# Side-chain changes in a minibinder against a Thermomonospora 4'-phosphopantetheinyl transferase

The binder covered an exposed β-strand near the N-terminus of a Thermomonospora 4'-phosphopantetheinyl transferase, together with the adjoining face of the sheet and several charged helical residues nearby. All structures and effects on binding described here are estimates from structure prediction, and none was measured.

Target sequence: MSAADGARFTDSGGVDLADALRLGRAAERTGPAVLARALTERELCECRLAGDRFITEAAIRFSIKESVVKALGGLPPGGRLRDIEVGPAAGDALHRRVRLHGPVRERAAARSGEELRAGAAEWAPGLVLGWAIGTTGRS

Starting design, an 87-residue minibinder: GVRISYRRRENEKEFEIELSVTHKGIRFNVHARVDFEDIEDEEIRERKIKILLDAALPFLKEQLESNGMPSEEVERYIREFRKLIYQ

In the starting model, the binder's third strand paired with the target strand through backbone hydrogen bonds to Gly13, Val15 and Leu17. The binder's first helix lay across a hydrophobic patch formed by target Val15, Leu17, Trp123, Leu129, Trp131 and Ile133. Target Asp19, Arg22, Arg25 and Lys70 bordered this surface. Each mutant was made from the best design so far and compared with it.

## 1. I51R/L52M

Both changes fell in the binder's first helix, where Ile51 rested against target Leu17 and Trp123, and Leu52 only grazed target Val15 and Leu17. The pair was predicted to be very harmful, and the starting design was retained.

No reliable binding pose emerged. Placing a charged arginine against a hydrophobic patch was a plausible cause, although its effect could not be separated from that of Met52.

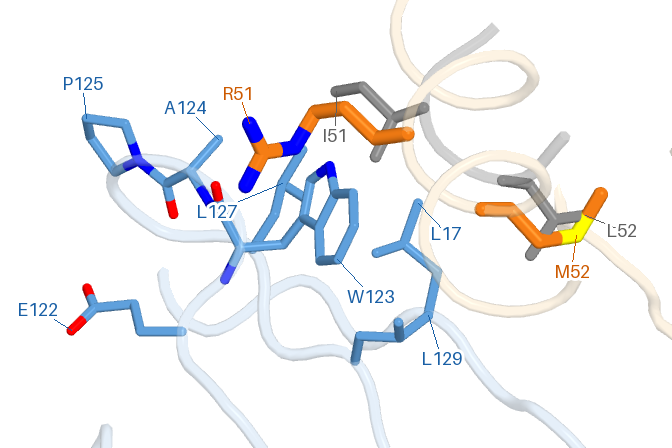
I51R/L52M laid onto the starting design's pose near target Leu17, Trp123 and Leu129, with old side chains in gray, new ones in orange and target residues in blue. Here and below, any dashes link polar atoms that lie close in one sampled model; the text goes by what most predictions agree on, which may be fewer bonds.

## 2. H31R

His31, in the binder's third strand, formed backbone hydrogen bonds with target Gly13 and Val15 and leaned on target Lys70. Arginine here was predicted to be harmful and was not kept.

Arg31 preserved all these contacts, while binder Gln63 lost its hydrogen bond to the backbone of target Asp11. The local contacts did not explain the decline, though histidine may simply fit beside the lysine better than a long, charged side chain.

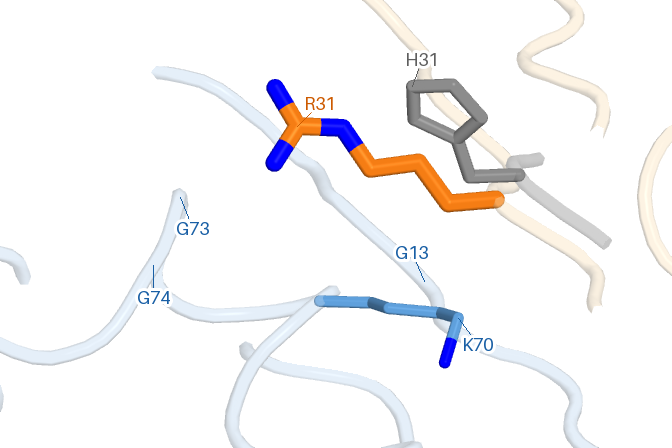
H31R beside target Gly13 and Lys70.

## 3. A55W

Ala55 pointed from the binder's first helix toward target Trp123 and Leu129. Replacing it with tryptophan was predicted to be harmful, so the alanine stayed.

The mutant could not be placed on the target with confidence. Where a methyl group already reached the sheet, an indole ring probably had too little room.

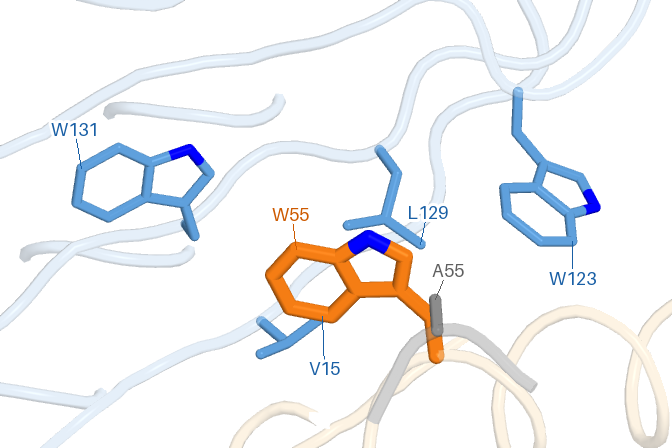
A55W with target Val15, Trp123, Leu129 and Trp131.

## 4. D38G

Asp38 lay in the binder loop after the third strand and had no consistent contact with the target. The change to glycine was predicted to be harmful and was discarded.

The binding pose became uncertain, which no lost contact could account for. Glycine may have loosened the loop linking the strand to the helix.

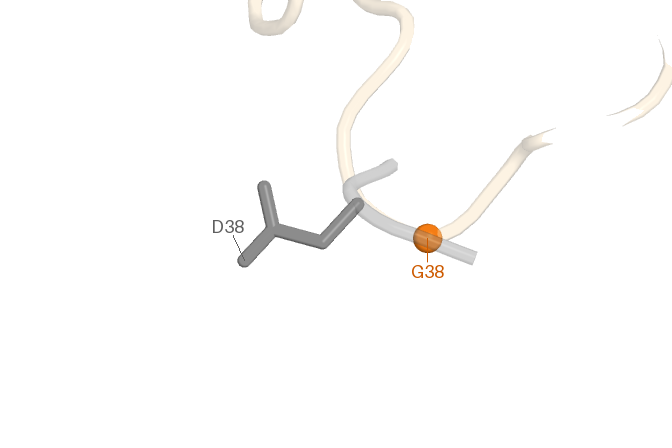
D38G, with no target residue near enough to be drawn.

## 5. D35K/P58M

Binder Asp35, at the end of the third strand, formed a salt bridge with target Arg22. Pro58, in the first helix, made no lasting target contact. Together the changes were predicted to be helpful, and this mutant became the best design so far.

Lys35 lay against Arg22 without the salt bridge, Met58 remained clear of the target, and binder Arg33 gained a salt bridge with target Glu66. Removing a proline may have made the helix more regular, but neither change was tested alone. The Asp35 salt bridge was apparently dispensable.

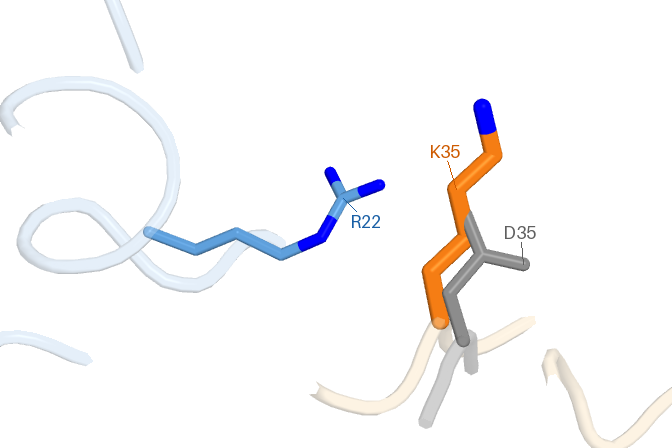
D35K next to target Arg22.

## 6. I51E/F59W

In the binder's first helix, Ile51 contacted target Leu17 and Trp123, while Phe59 covered target Val15, Trp131 and Ile133. The combination was predicted to be strongly harmful and was dropped.

No dependable pose was obtained. A carboxylate on the hydrophobic patch, a larger ring, or both could have been responsible.

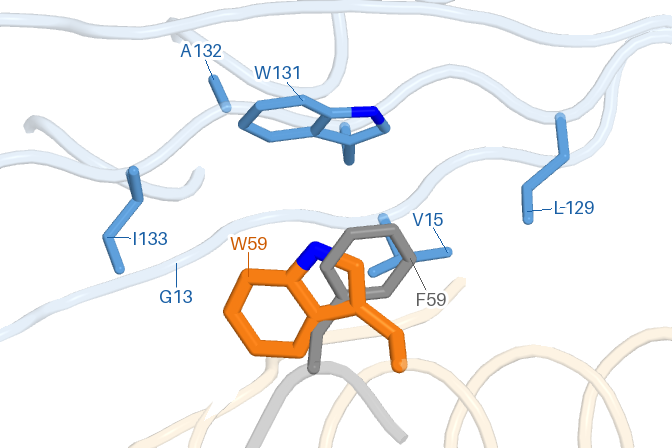
F59W among target Val15, Trp131 and Ile133.

## 7. I51E

This mutant changed only binder Ile51, which lay on target Leu17 and Trp123. Glutamate alone was predicted to be harmful, and isoleucine was retained.

Glu51 hydrogen-bonded to target Trp123 and contacted both it and Leu127, but no longer reached Leu17. Elsewhere, binder Glu16 gained a salt bridge with target Lys70, and binder Glu37 lost one with target Arg25. The new polar contacts probably could not repay the loss of isoleucine's close, nonpolar fit.

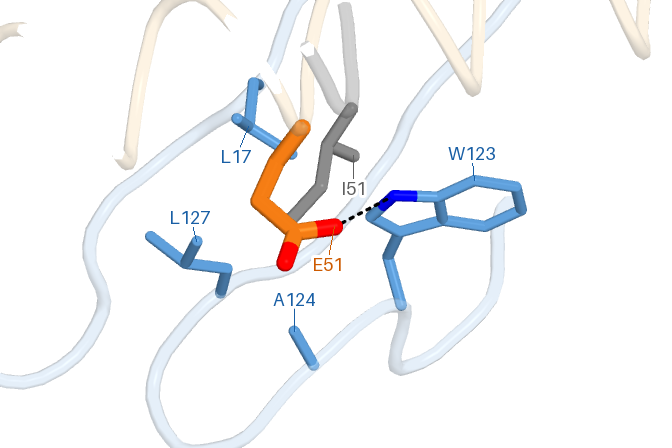
I51E near target Leu17, Trp123 and Leu127.

## 8. K48Q/F59K

Lys48, in the binder's first helix, formed a salt bridge with target Asp19, and Phe59 sat on target Val15, Trp131 and Ile133. These changes were predicted to be severely harmful, and neither was carried forward.

The model gave no trustworthy pose. The mutant removed the charge facing Asp19 and put a charge in place of a ring on the hydrophobic patch. Either could have weakened the modelled interface.

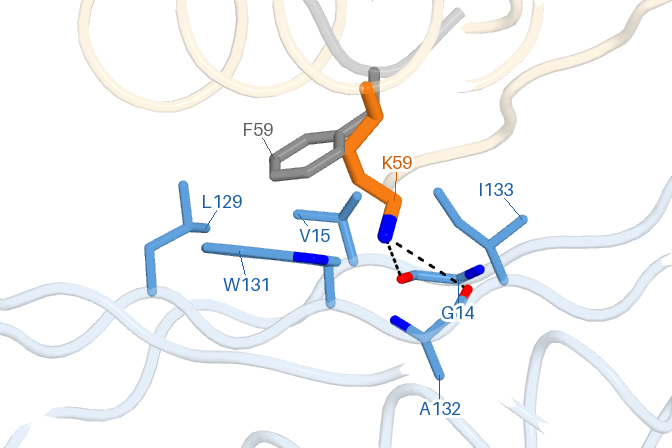
F59K with target Val15, Trp131 and Ile133.

## 9. N29E

Asn29, in the binder's third strand, made backbone hydrogen bonds with target Asp11 and Gly13. Glutamate was predicted to be helpful, making this mutant the best design so far.

Glu29 kept the backbone pairing, reached target Thr10 and added a hydrogen bond to target Ser12. The longer side chain likely reinforced the pairing by engaging the small hydroxyl-bearing residues across from it.

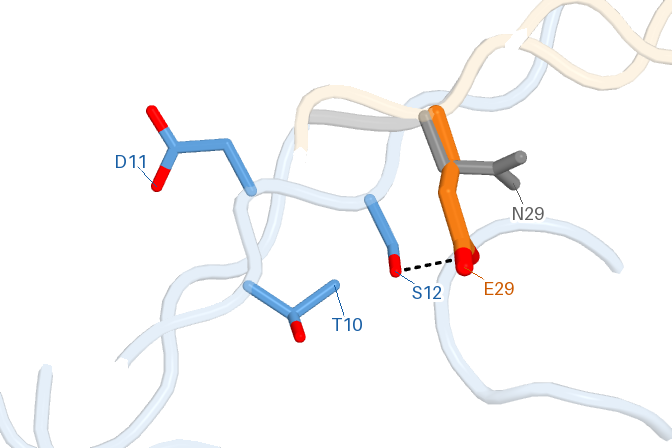
N29E alongside target Thr10, Asp11 and Ser12.

## 10. F59W

In the design carrying Glu29, binder Phe59 touched target Gly13, Val15, Trp131 and Ile133. Tryptophan, introduced alone this time, was predicted to be helpful and joined the best design so far.

Trp59 contacted target Ser12, Gly13, Val15 and Ile133, though not Trp131. Binder Thr22 and Arg27 also reached target Ala7, and Arg27 hydrogen-bonded to target Thr10. The larger ring probably filled space left by the small residues of the target strand. This suggested that Glu51 had been the main liability in mutant 6, although the backgrounds differed.

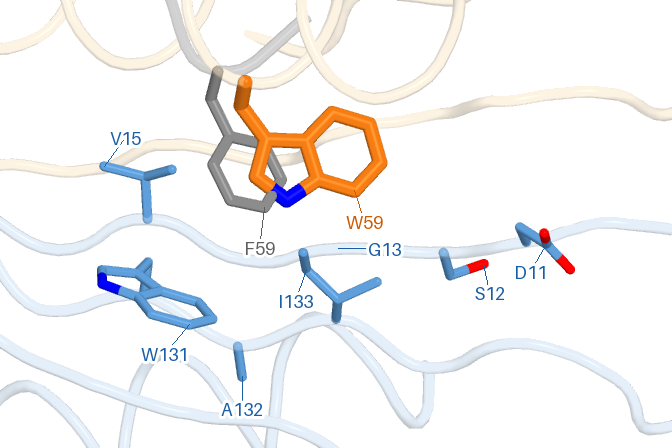
F59W with target Ser12, Gly13, Val15, Trp131 and Ile133.

## 11. H31I/E37P

Binder His31 paired with target Gly13 and Val15 and touched Lys70. Glu37, in the binder loop, lay against target Arg22 and formed a salt bridge with Arg25, but also sat near the like-charged Asp19. The double change was predicted to be harmful and was set aside.

Ile31 kept the histidine's contacts, whereas Pro37 touched only Arg22. The binder also lost contacts with target Ala7 and Phe9. The missing salt bridge or a stiffer loop may have mattered, but a cost from Ile31 could not be excluded.

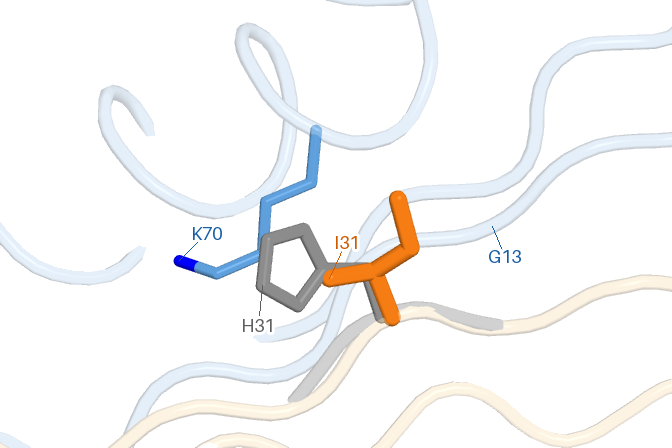
H31I near target Gly13 and Lys70.

## 12. H31R/R47P

The change at binder His31, which contacted target Gly13, Val15 and Lys70, was joined by one at Arg47, a first-helix residue that just brushed target Ala124. The pair was predicted to be highly harmful, leaving the best design so far unchanged.

No convincing pose was found. H31R had already been unfavorable in the starting design, and proline, which lacks a backbone amide hydrogen, may have added to the damage by distorting the helix.

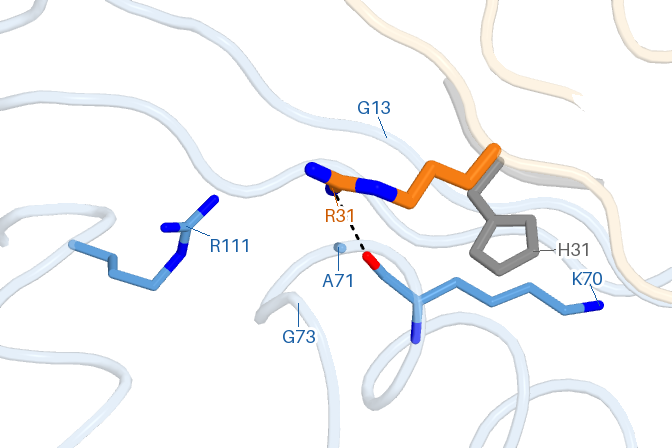
H31R with target Gly13, Lys70 and Arg111.

## 13. E29K/H31Q

Besides its backbone pairing, binder Glu29 contacted target Thr10 and hydrogen-bonded to Ser12. Binder His31 paired with the same strand and lay on target Lys70. Changing both was predicted to be harmful, and both original residues stayed.

Lys29 retained only the backbone hydrogen bonds, while Gln31 matched the contacts of histidine. Loss of the Thr10 and Ser12 interactions was a likely contributor, in line with mutant 9, though the changes were not separated.

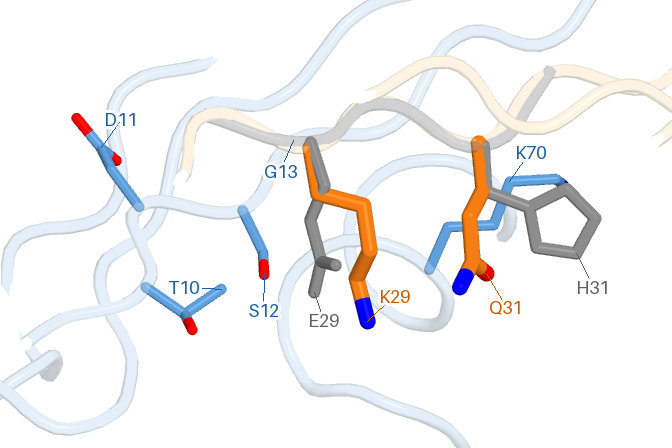
E29K/H31Q opposite target Thr10, Asp11, Ser12, Gly13 and Lys70.

## 14. K48R

Binder Lys48 lay against target Leu17 and formed a salt bridge with Asp19. Arginine was predicted to be harmless but offered no clear gain, so lysine was retained.

Arg48 kept both interactions and reached target Leu127, but also approached the positively charged target Arg22. Small gains and losses nearby appeared to cancel, suggesting that either long, basic side chain could serve here.

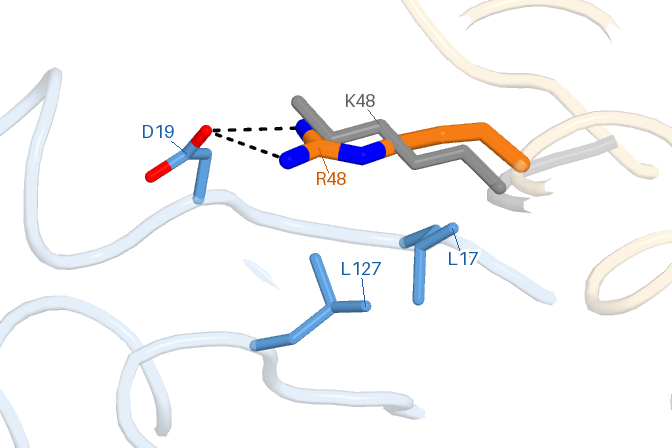
K48R near target Leu17, Asp19 and Leu127.

## 15. Q63L

Gln63, late in the binder's first helix, touched target Ile133. The change to leucine was predicted to be essentially neutral and was not adopted.

Leu63 contacted target Asp11 and Ser12 as well as Ile133. Binder Trp59 reached target Trp131, and binder Glu62 formed a salt bridge with target Arg117. However, the contacts of binder Thr22 and Arg27 with target Ala7 disappeared, as did the Arg27 hydrogen bond to Thr10, perhaps offsetting the gains.

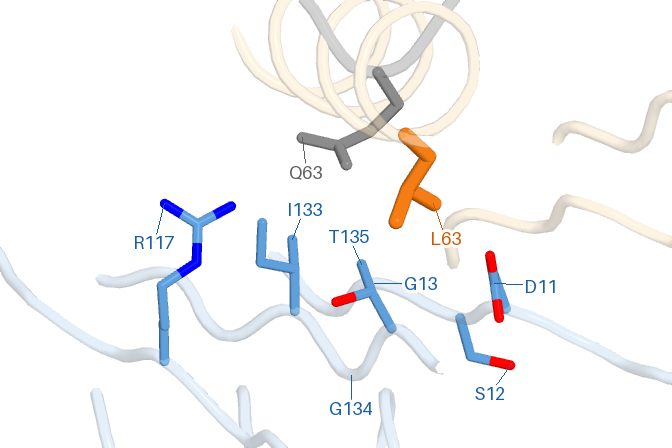
Q63L among target Asp11, Ser12, Arg117 and Ile133.

## 16. I26V/I51M

Ile26, at the start of the binder's third strand, rested on target Phe9, and binder Ile51 rested on target Leu17 and Trp123. These conservative changes were predicted to be very harmful and were rejected.

Val26 still touched Phe9 and added target Arg138, while Met51 kept its partners and added target Leu127. Binder Arg27 lost its contact with target Ala7 and its hydrogen bond to Thr10, but the contacts did not explain so large a decline. The shape of one or both isoleucines may have mattered beyond their hydrophobicity.

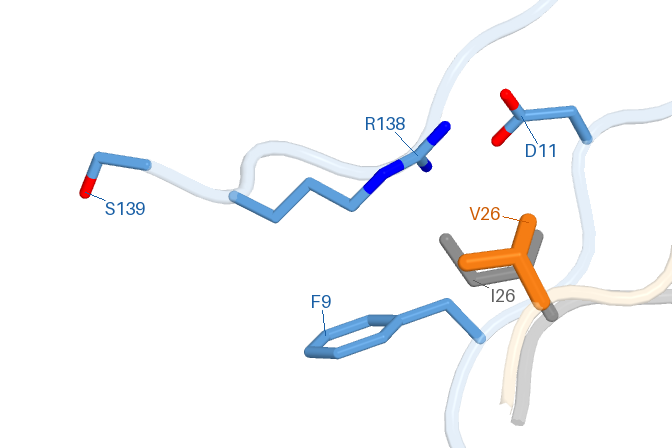
I26V near target Phe9 and Arg138.

## 17. R33T/Q63L

Arg33, in the binder's third strand, paired with the backbone of target Val15 and Leu17. It formed salt bridges with target Asp16 and Glu66 but pressed against the like-charged Lys70. Binder Gln63 touched target Ile133. This combination was predicted to be helpful and became the best design so far.

Thr33 kept the backbone pairing and hydrogen-bonded to both Asp16 and Lys70. Leu63 repeated its contacts from mutant 15, and binder Glu29 gained a salt bridge with target Arg111. Since Q63L alone had been neutral in the same background, the gain probably came from R33T, by itself or in concert with the leucine. Threonine favors β-strands and can bond to both an acid and a base without repelling either.

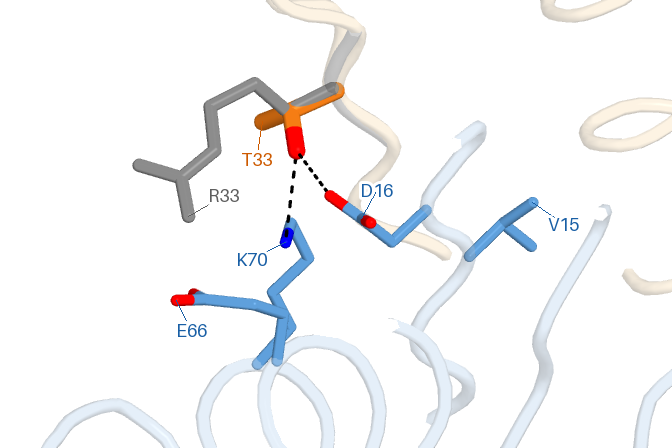
R33T with target Val15, Asp16, Glu66 and Lys70.

## 18. S66N

Ser66, near the end of the binder's first helix, had no persistent target contact. Asparagine was predicted to be harmless, with no clear benefit, and serine was kept.

Asn66 only skimmed target Arg117, and binder Arg27 lost a salt bridge with target Asp5. The position was probably too peripheral for this modest change to matter.

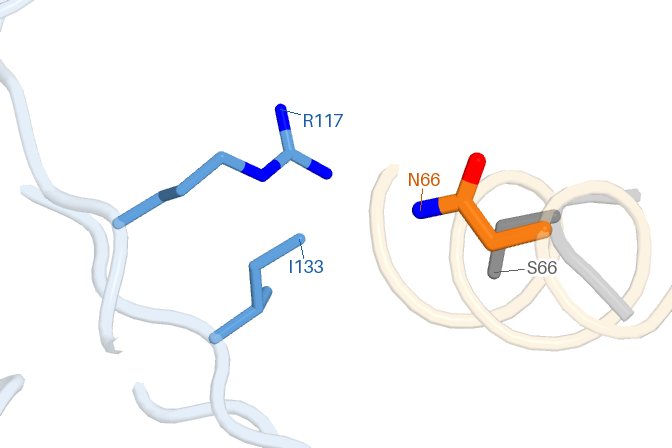
S66N near target Arg117 and Ile133.

## Final design

Mutant 17 was the best design overall, carrying N29E/R33T/D35K/P58M/F59W/Q63L. It was predicted to be far better than the starting design, and its interface was modelled with confidence.

Final sequence: GVRISYRRRENEKEFEIELSVTHKGIRFEVHATVKFEDIEDEEIRERKIKILLDAALMWLKELLESNGMPSEEVERYIREFRKLIYQ

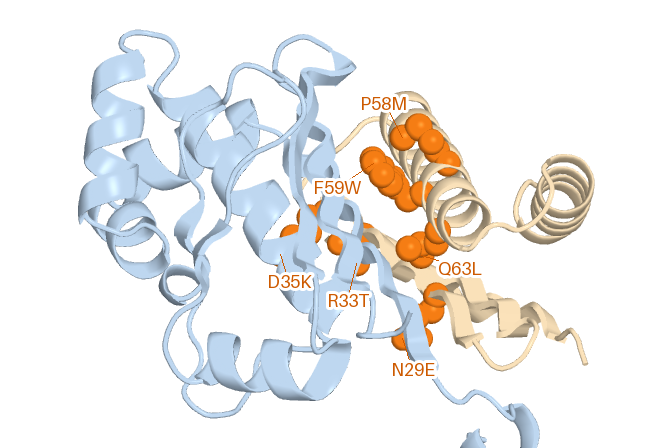
The final complex, with the target in pale blue, the binder in pale orange and the side chains that differ from the start as orange spheres.

## What the predictions favored

The predictions favored a binder strand whose backbone paired with target residues 9 to 17, chiefly through binder positions 27, 29, 31 and 33. Side chains tuned this pairing. Position 29 suited glutamate, which reached target Thr10, Ser12 and Arg111, and position 33 suited a small hydroxyl-bearing residue between target Asp16 and Lys70. Histidine remained the choice at position 31, although only arginine was tested there alone.

On the binder helix, the preferred residues were isoleucine at 51 against target Leu17 and Trp123, a small residue at 55 over Leu129, and a large aromatic at 59 over Val15, Trp131 and Ile133. Position 63 accepted glutamine or leucine, and position 48 accepted lysine or arginine opposite target Asp19. Binder Ile26 on target Phe9 and binder Glu37 beside target Arg25 appeared worth keeping, on evidence from double changes only.

The predictions argued against charges on the hydrophobic patch, bulk at position 55 and glycine at loop position 38. Prolines at 37 or 47 were also suspect, though neither was tested alone. Additional contacts or salt bridges did not reliably signal a better predicted binder.